# Fitting a nanobody to a Flavobacterium acetyltransferase

This site on a Flavobacterium GNAT-family acetyltransferase posed a mixed chemical problem. Greasy side chains and exposed backbone lay between acidic residues, beside a lysine-rich loop, so a binder had to cover nonpolar surface while accommodating both kinds of charge. All structures and outcomes here were computed, and none was tested experimentally.

Target sequence: MPIELKKIDASELIPIRHLVLRDGRPIETCIFEGDTLSSTIHFGLFFEHELIGVASLYSSKNKKLSNADQYQLRGMAILPKYQQKGFGRRLLEHCENQLKTQSNRLLWFHAREKAVPFYKKLGYTILGDFFIIESIGPHVVMYKNLSSE

Starting nanobody: QVQLQESGGGLVQAGGSLRLSCAASEHDPSTTAVGWFRQAPGKEREFVAAIVLSNDKTYYADSVKGRFTISRDNAKRTQYLQMSSLKPEDTAVYYCAAQRVTRSGGQTTYDYYWGQGTQVTVSS

Computed backbone of the complex, before any changes:
């Protein structure tokens, strides 16, 4: 049964964001600023017709990065029983391919400390030092310049 | 302008202990966390430990968990790093840091004030 990667509506994100990213918190915390903007793109990863992972791309600049054309990845989540099986890489690669329609485009995000090795293997570079996001823990900015074909 | 001053570094045998201190010159209400980073020769600066000022929650790099303890004394504007069971790979310049958070244009920015650093050398 093949993996399907496709655009989804913001409402479809909520159950997975809640379970993986906001467990034990009000469902409202699963709604991110900018989720309904026309510039925002949401992706779902389906395995055997079940939605098992999500990620979102926002047109958003990090002030410490000079590229004029930037997207921020947020809300990347894979259901626990499907983690560490390569699905996160597949979803991230799909997000990158969607963005490769322009030269000098940059994808960046706040990476959790424990995920830094994963992103480094995928070609992402650390920018600056680690910082603490309250109640979540240490993060660092990581980025990749998406050279288009 | 907040200035940070580290002290307590030095030479210690493997398995030994050191306590680092970091004093802030003044209070800065924008500071949300204080912590420690380290940099060994030829390597990038890496996170060691932090404590969140609003609730005293602590975070540690995996390489130091169970061996290092961060704490603070708010009345003295001082934070501490108690280092135990030291290893040669802990050899580095240790930097005290105070994290600031700035919100502008809907974006949150994280920056640090940095101390000058204090050398810790762990001999085998």

Numbering runs sequentially along each chain, without an antibody scheme. At the start, the nanobody's framework, CDR2 and CDR3 gripped the target segment from D129 to P138, while CDR3 also reached the target's K61, K63 and K64. Each round made replacements in the template, the best design up to that point.

## Around the target's hydrophobic strands

Round 1 combined V52I and D111G, and predicted affinity was lower. In CDR2, valine had rested against the target's E134, and isoleucine reached I132 as well. In CDR3, glycine gave up the aspartate's salt bridge to target K64. That loss seemed the likelier cause, although the pairing left it unproven.

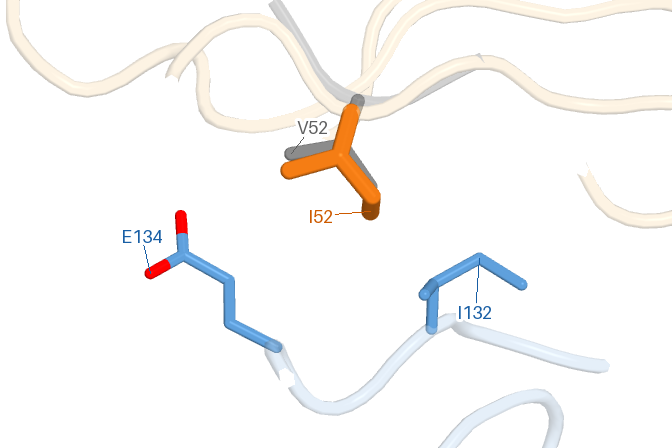
V52I beside target I132 and E134, with the old side chain gray, the new one orange and target residues blue. In every panel, a dashed line is a polar contact in that particular model; a bond that most other predictions lack is treated as absent in the text.

Round 2 paired Y59Q with Y110F, and predicted affinity fell sharply. No reliable pose emerged. The binder's Y59, in CDR2, had covered target I132, G137 and P138. Its Y110, in CDR3, had leaned on target F131 and hydrogen-bonded to K64 through its own backbone, a bond phenylalanine could in principle have kept.

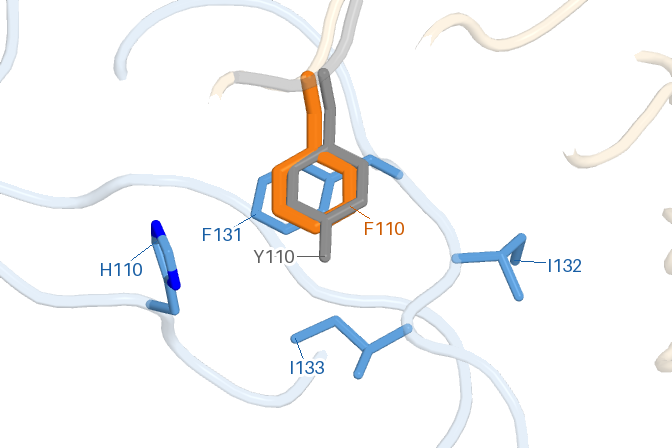
Y110F near target H110, F131, I132 and I133.

Round 3 tried Y59Q alone and gave lower predicted affinity, again without a trustworthy pose. A flexible, polar glutamine was probably a poor substitute for a flat ring over the target's glycine and proline. The milder drop suggested that Y110F had added to the previous loss. The starting design remained the template.

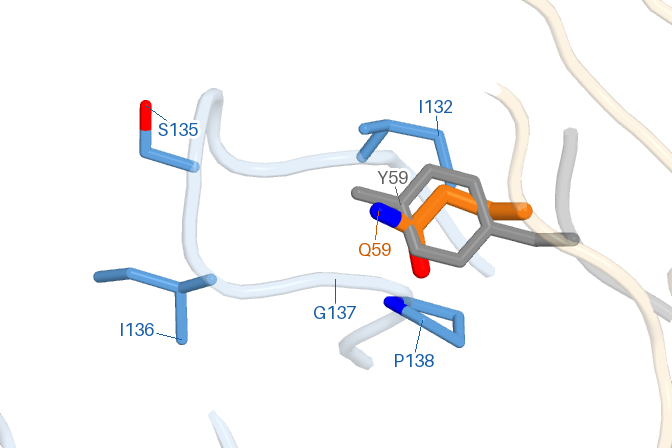
Y59Q beside target I132, G137 and P138.

Round 4 introduced Y112H in CDR3, and predicted affinity was higher. Histidine kept the tyrosine's hydrogen bond to the backbone of target F130 and its contact with F131, but no longer packed against F130. Perhaps the smaller ring made that bond more comfortably, though the contacts did not explain the gain. H112 entered the template.

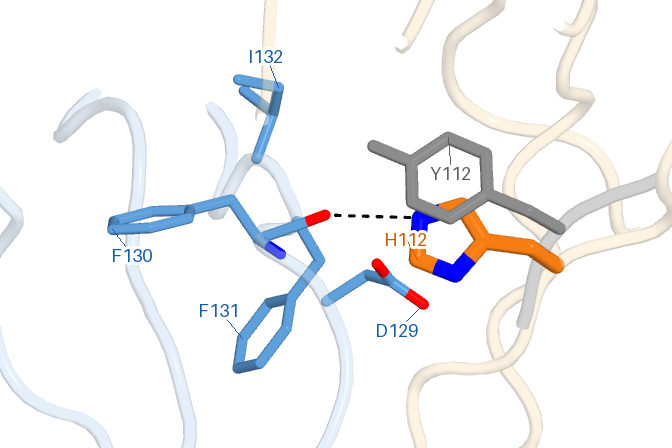
Y112H alongside target D129, F130 and F131.

## Loop contacts on either side

In round 5, the CDR3 replacements R100Y and G106F raised predicted affinity. Position 100 had no persistent target contact before or after. Glycine 106 had only grazed target E33, whereas phenylalanine lay against E33 and L37. Burying more nonpolar surface was a plausible explanation, but neither replacement was tested alone. Both were carried forward.

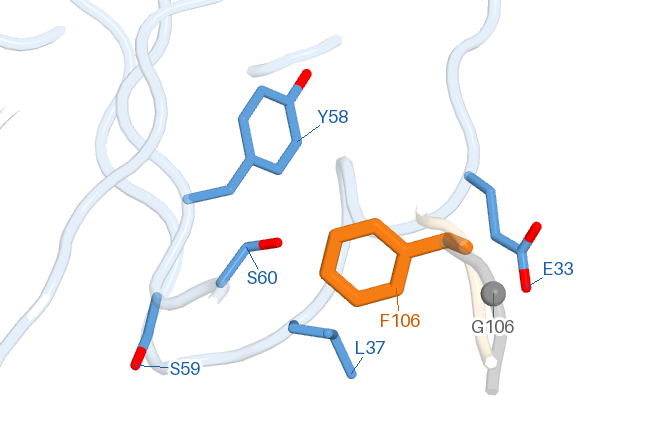
G106F among target E33, L37, Y58 and S60.

With S54T in round 6, predicted affinity was essentially unchanged. Both hydroxyls at this CDR2 position hydrogen-bonded to target E134, and the extra methyl apparently added little. The template kept serine.

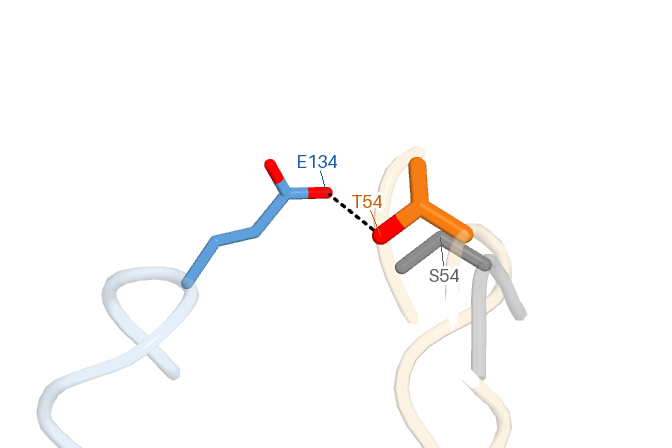
S54T next to target E134.

## The lysine-rich loop

Round 7 made D111V, and predicted affinity was much lower. The model could not place this binder with confidence. Valine could not replace the aspartate's salt bridge to target K64, and its branched shape may also have strained CDR3.

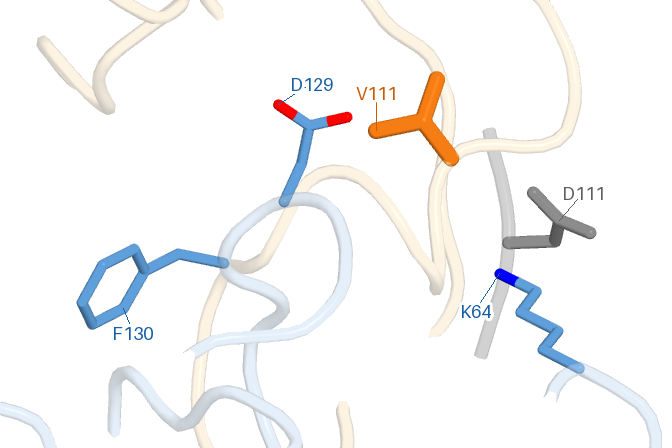
D111V near target K64, D129 and F130, with the variant laid onto the earlier pose.

Y110S and D111E together lowered predicted affinity in round 8. Glutamate preserved the bridge to target K64. The binder's Y110, however, had by now been packing against target H110, F131 and I133, and serine retained only F131, also losing the backbone bond to K64. Elsewhere, binder F106 left target E33 and F47 gained P138, while target K114 acquired both a salt bridge from binder D62 and a like-charged neighbour in binder K65.

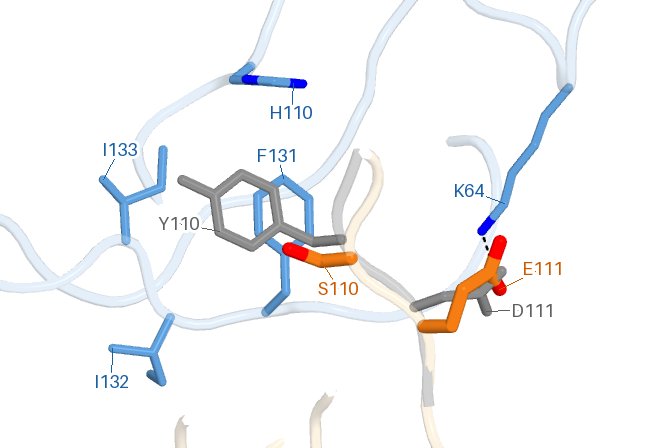
Y110S and D111E near target K64, H110, F131 and I133.

Round 9 isolated D111E, which left predicted affinity about level. The longer acid bridged both target K63 and K64, and binder F47 again touched P138, with no net benefit. Either acid evidently served, which pointed to the missing tyrosine ring as the trouble in round 8. The template retained Y110 and D111.

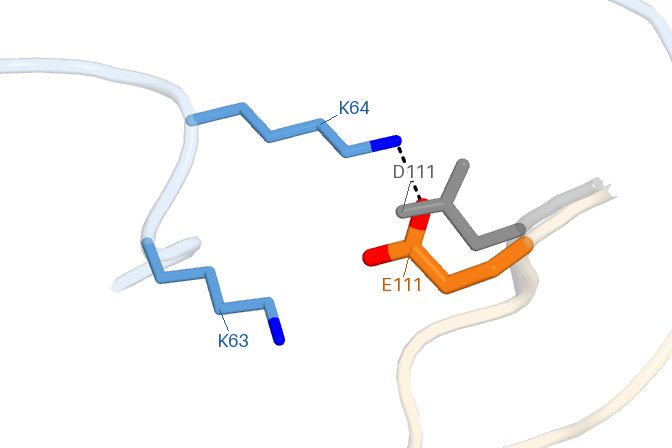
D111E facing target K63 and K64.

## The rim of the site

Round 10 brought V52E and Q107T, and predicted affinity rose. Glutamine 107, in CDR3, had only brushed the target's S60 to K63 stretch and W108. The compact threonine hydrogen-bonded to S60 and packed against W108. Glutamate 52 kept valine's contact with target E134 and added I132 and a hydrogen bond to the S135 backbone, despite bringing two negative charges together.

Binder K57 also bonded to that backbone, D62 bridged to target K114, and F47 reached P138. Better-defined polar contacts may have outweighed the repulsion, but the credit could not be divided. Both replacements joined the template.

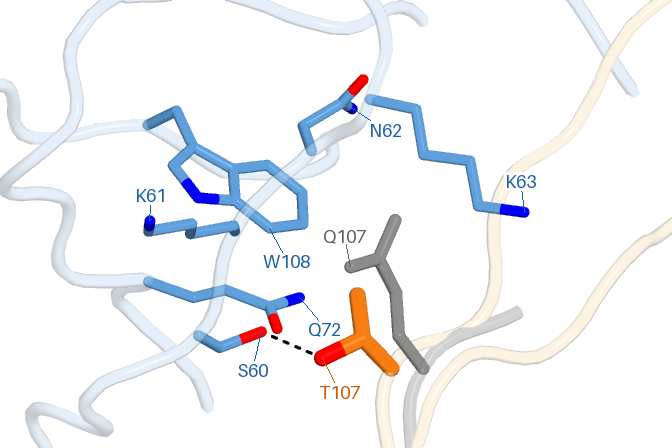
Q107T amid target S60, K61, K63 and W108.

Predicted affinity was lower in round 11, with T107Y and H112N. Tyrosine packed on target S60 and K61 and bonded to the K61 backbone, but surrendered threonine's S60 hydrogen bond and W108 contact. Histidine had been touching target D129 and bonding to the F130 backbone; asparagine hardly reached F130. Binder D111 also stopped packing against K64. Either replacement could have been responsible, and neither was kept.

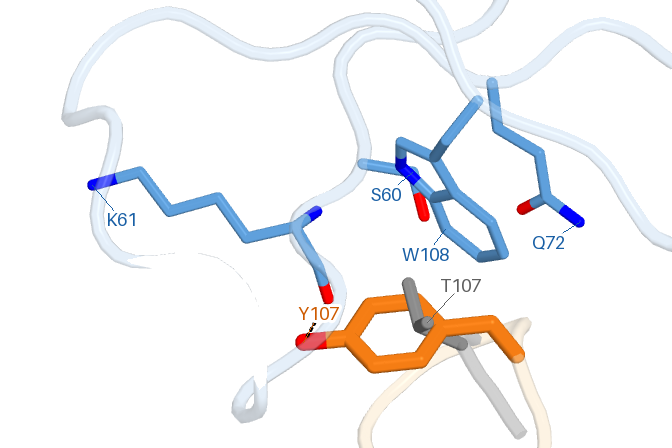
T107Y near target S60, K61 and W108.

## CDR2 over the isoleucine and proline

Round 12 tested K57M with Y59T, and predicted affinity declined. Methionine lacked the amine that had bonded to the target's S135 backbone. Threonine still touched target I132 and P138 but missed G137. Binder A33 lost I132, and F47 lost F130 and P138, suggesting that the whole face had loosened.

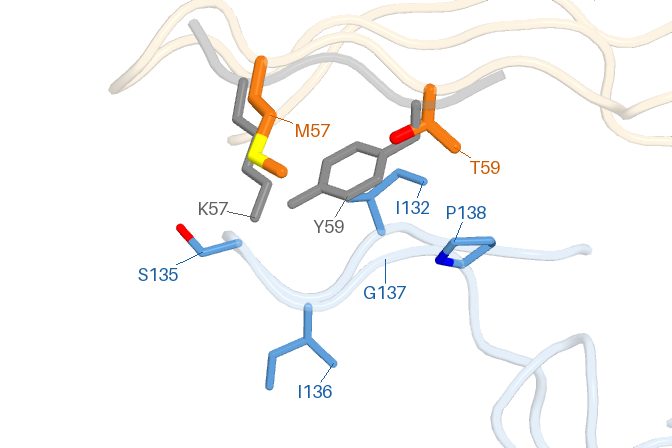
Y59T and K57M beside target I132, S135, G137 and P138.

For A50Y and Y59N, in round 13, predicted affinity was far lower. The binder's A50 had sat against target I132, with Y59 covering I132, G137 and P138, and neither new residue held a lasting contact. Binder A33, F106 and H112 also lost target I132, Y58 and D129, respectively. Crowding at 50 and loss of the ring at 59 could each have displaced the binder.

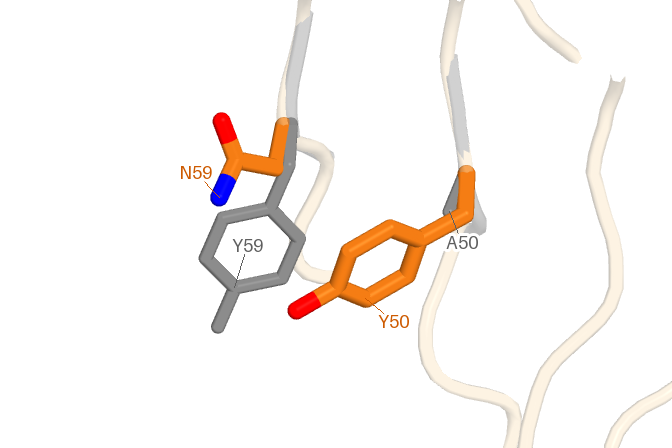
Y59N and A50Y, with the old binder laid onto the new pose and no target residue close enough to draw.

Round 14 combined Y59F and T109M, with little change in predicted affinity. Phenylalanine kept all the tyrosine's contacts and added target I136, suggesting that the ring mattered more than the hydroxyl. In CDR3, methionine packed on target N62, which threonine had only skimmed. Binder F106 gained target G34 and E52 eased away from E134's charge, but D111 lost its packing against K64. The template stayed as it was.

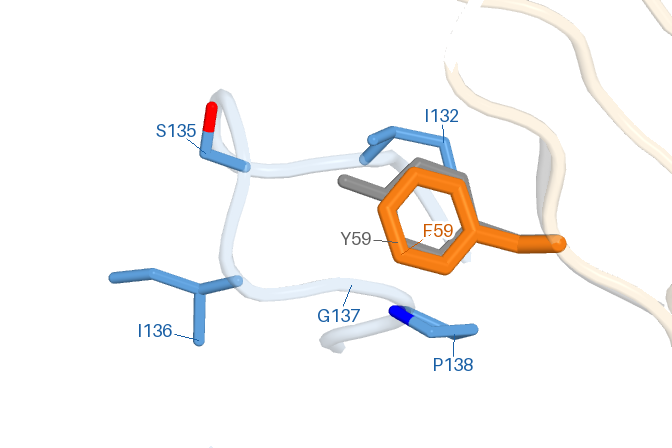
Y59F over target I132, I136, G137 and P138.

Round 15 made A50R, and predicted affinity dropped steeply. No convincing pose was found, and the replacement was discarded. Alanine had fitted against target I132, where a long, charged side chain probably had neither room nor a partner. Tyrosine's earlier showing here was also consistent with a tight space.

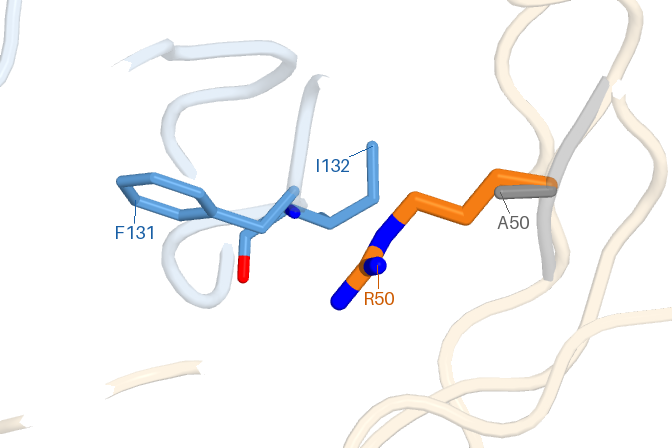
A50R near target F131 and I132, with the variant laid onto the earlier pose.

## What the target wants from a binder

The best design was the template from round 10, carrying V52E, R100Y, G106F, Q107T and Y112H. Its interface was confidently modelled, and its predicted affinity was far higher than that of the starting design.

Final nanobody: QVQLQESGGGLVQAGGSLRLSCAASEHDPSTTAVGWFRQAPGKEREFVAAIELSNDKTYYADSVKGRFTISRDNAKRTQYLQMSSLKPEDTAVYYCAAQYVTRSGFTTTYDHYWGQGTQVTVSS

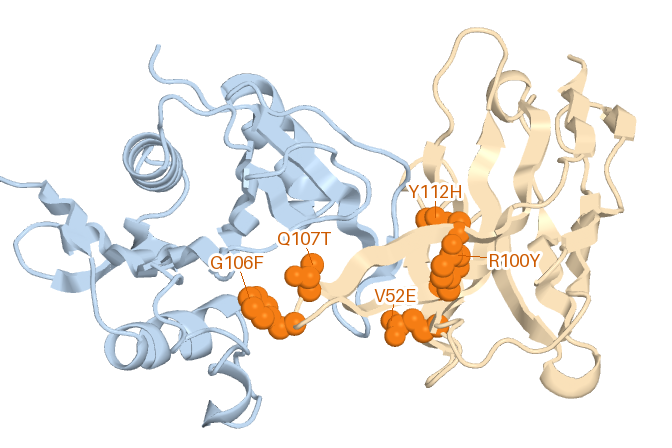
The final complex, with the target pale blue, the binder pale orange and side chains that differ from the start as orange spheres.

The predictions favored a close nonpolar fit over the target's F130 to P138 stretch: a small residue at binder position 50, an aromatic ring at 59 and tyrosine at 110. Around these, they favored an acid at 111 facing target K64, and histidine at 112 bonding to the F130 backbone. The binder's F37, R45, F47, Q99 and W114 supported this face but were never varied.

At the rim, the favored binder had F106 against target L37, T107 at S60 and W108, and E52 and K57 at the S135 backbone, although these were only tested in pairs. Either serine or threonine served at 54. The predictions argued against bulk at 50, non-aromatic polar residues at 59 or 110, and removing the charge at 111.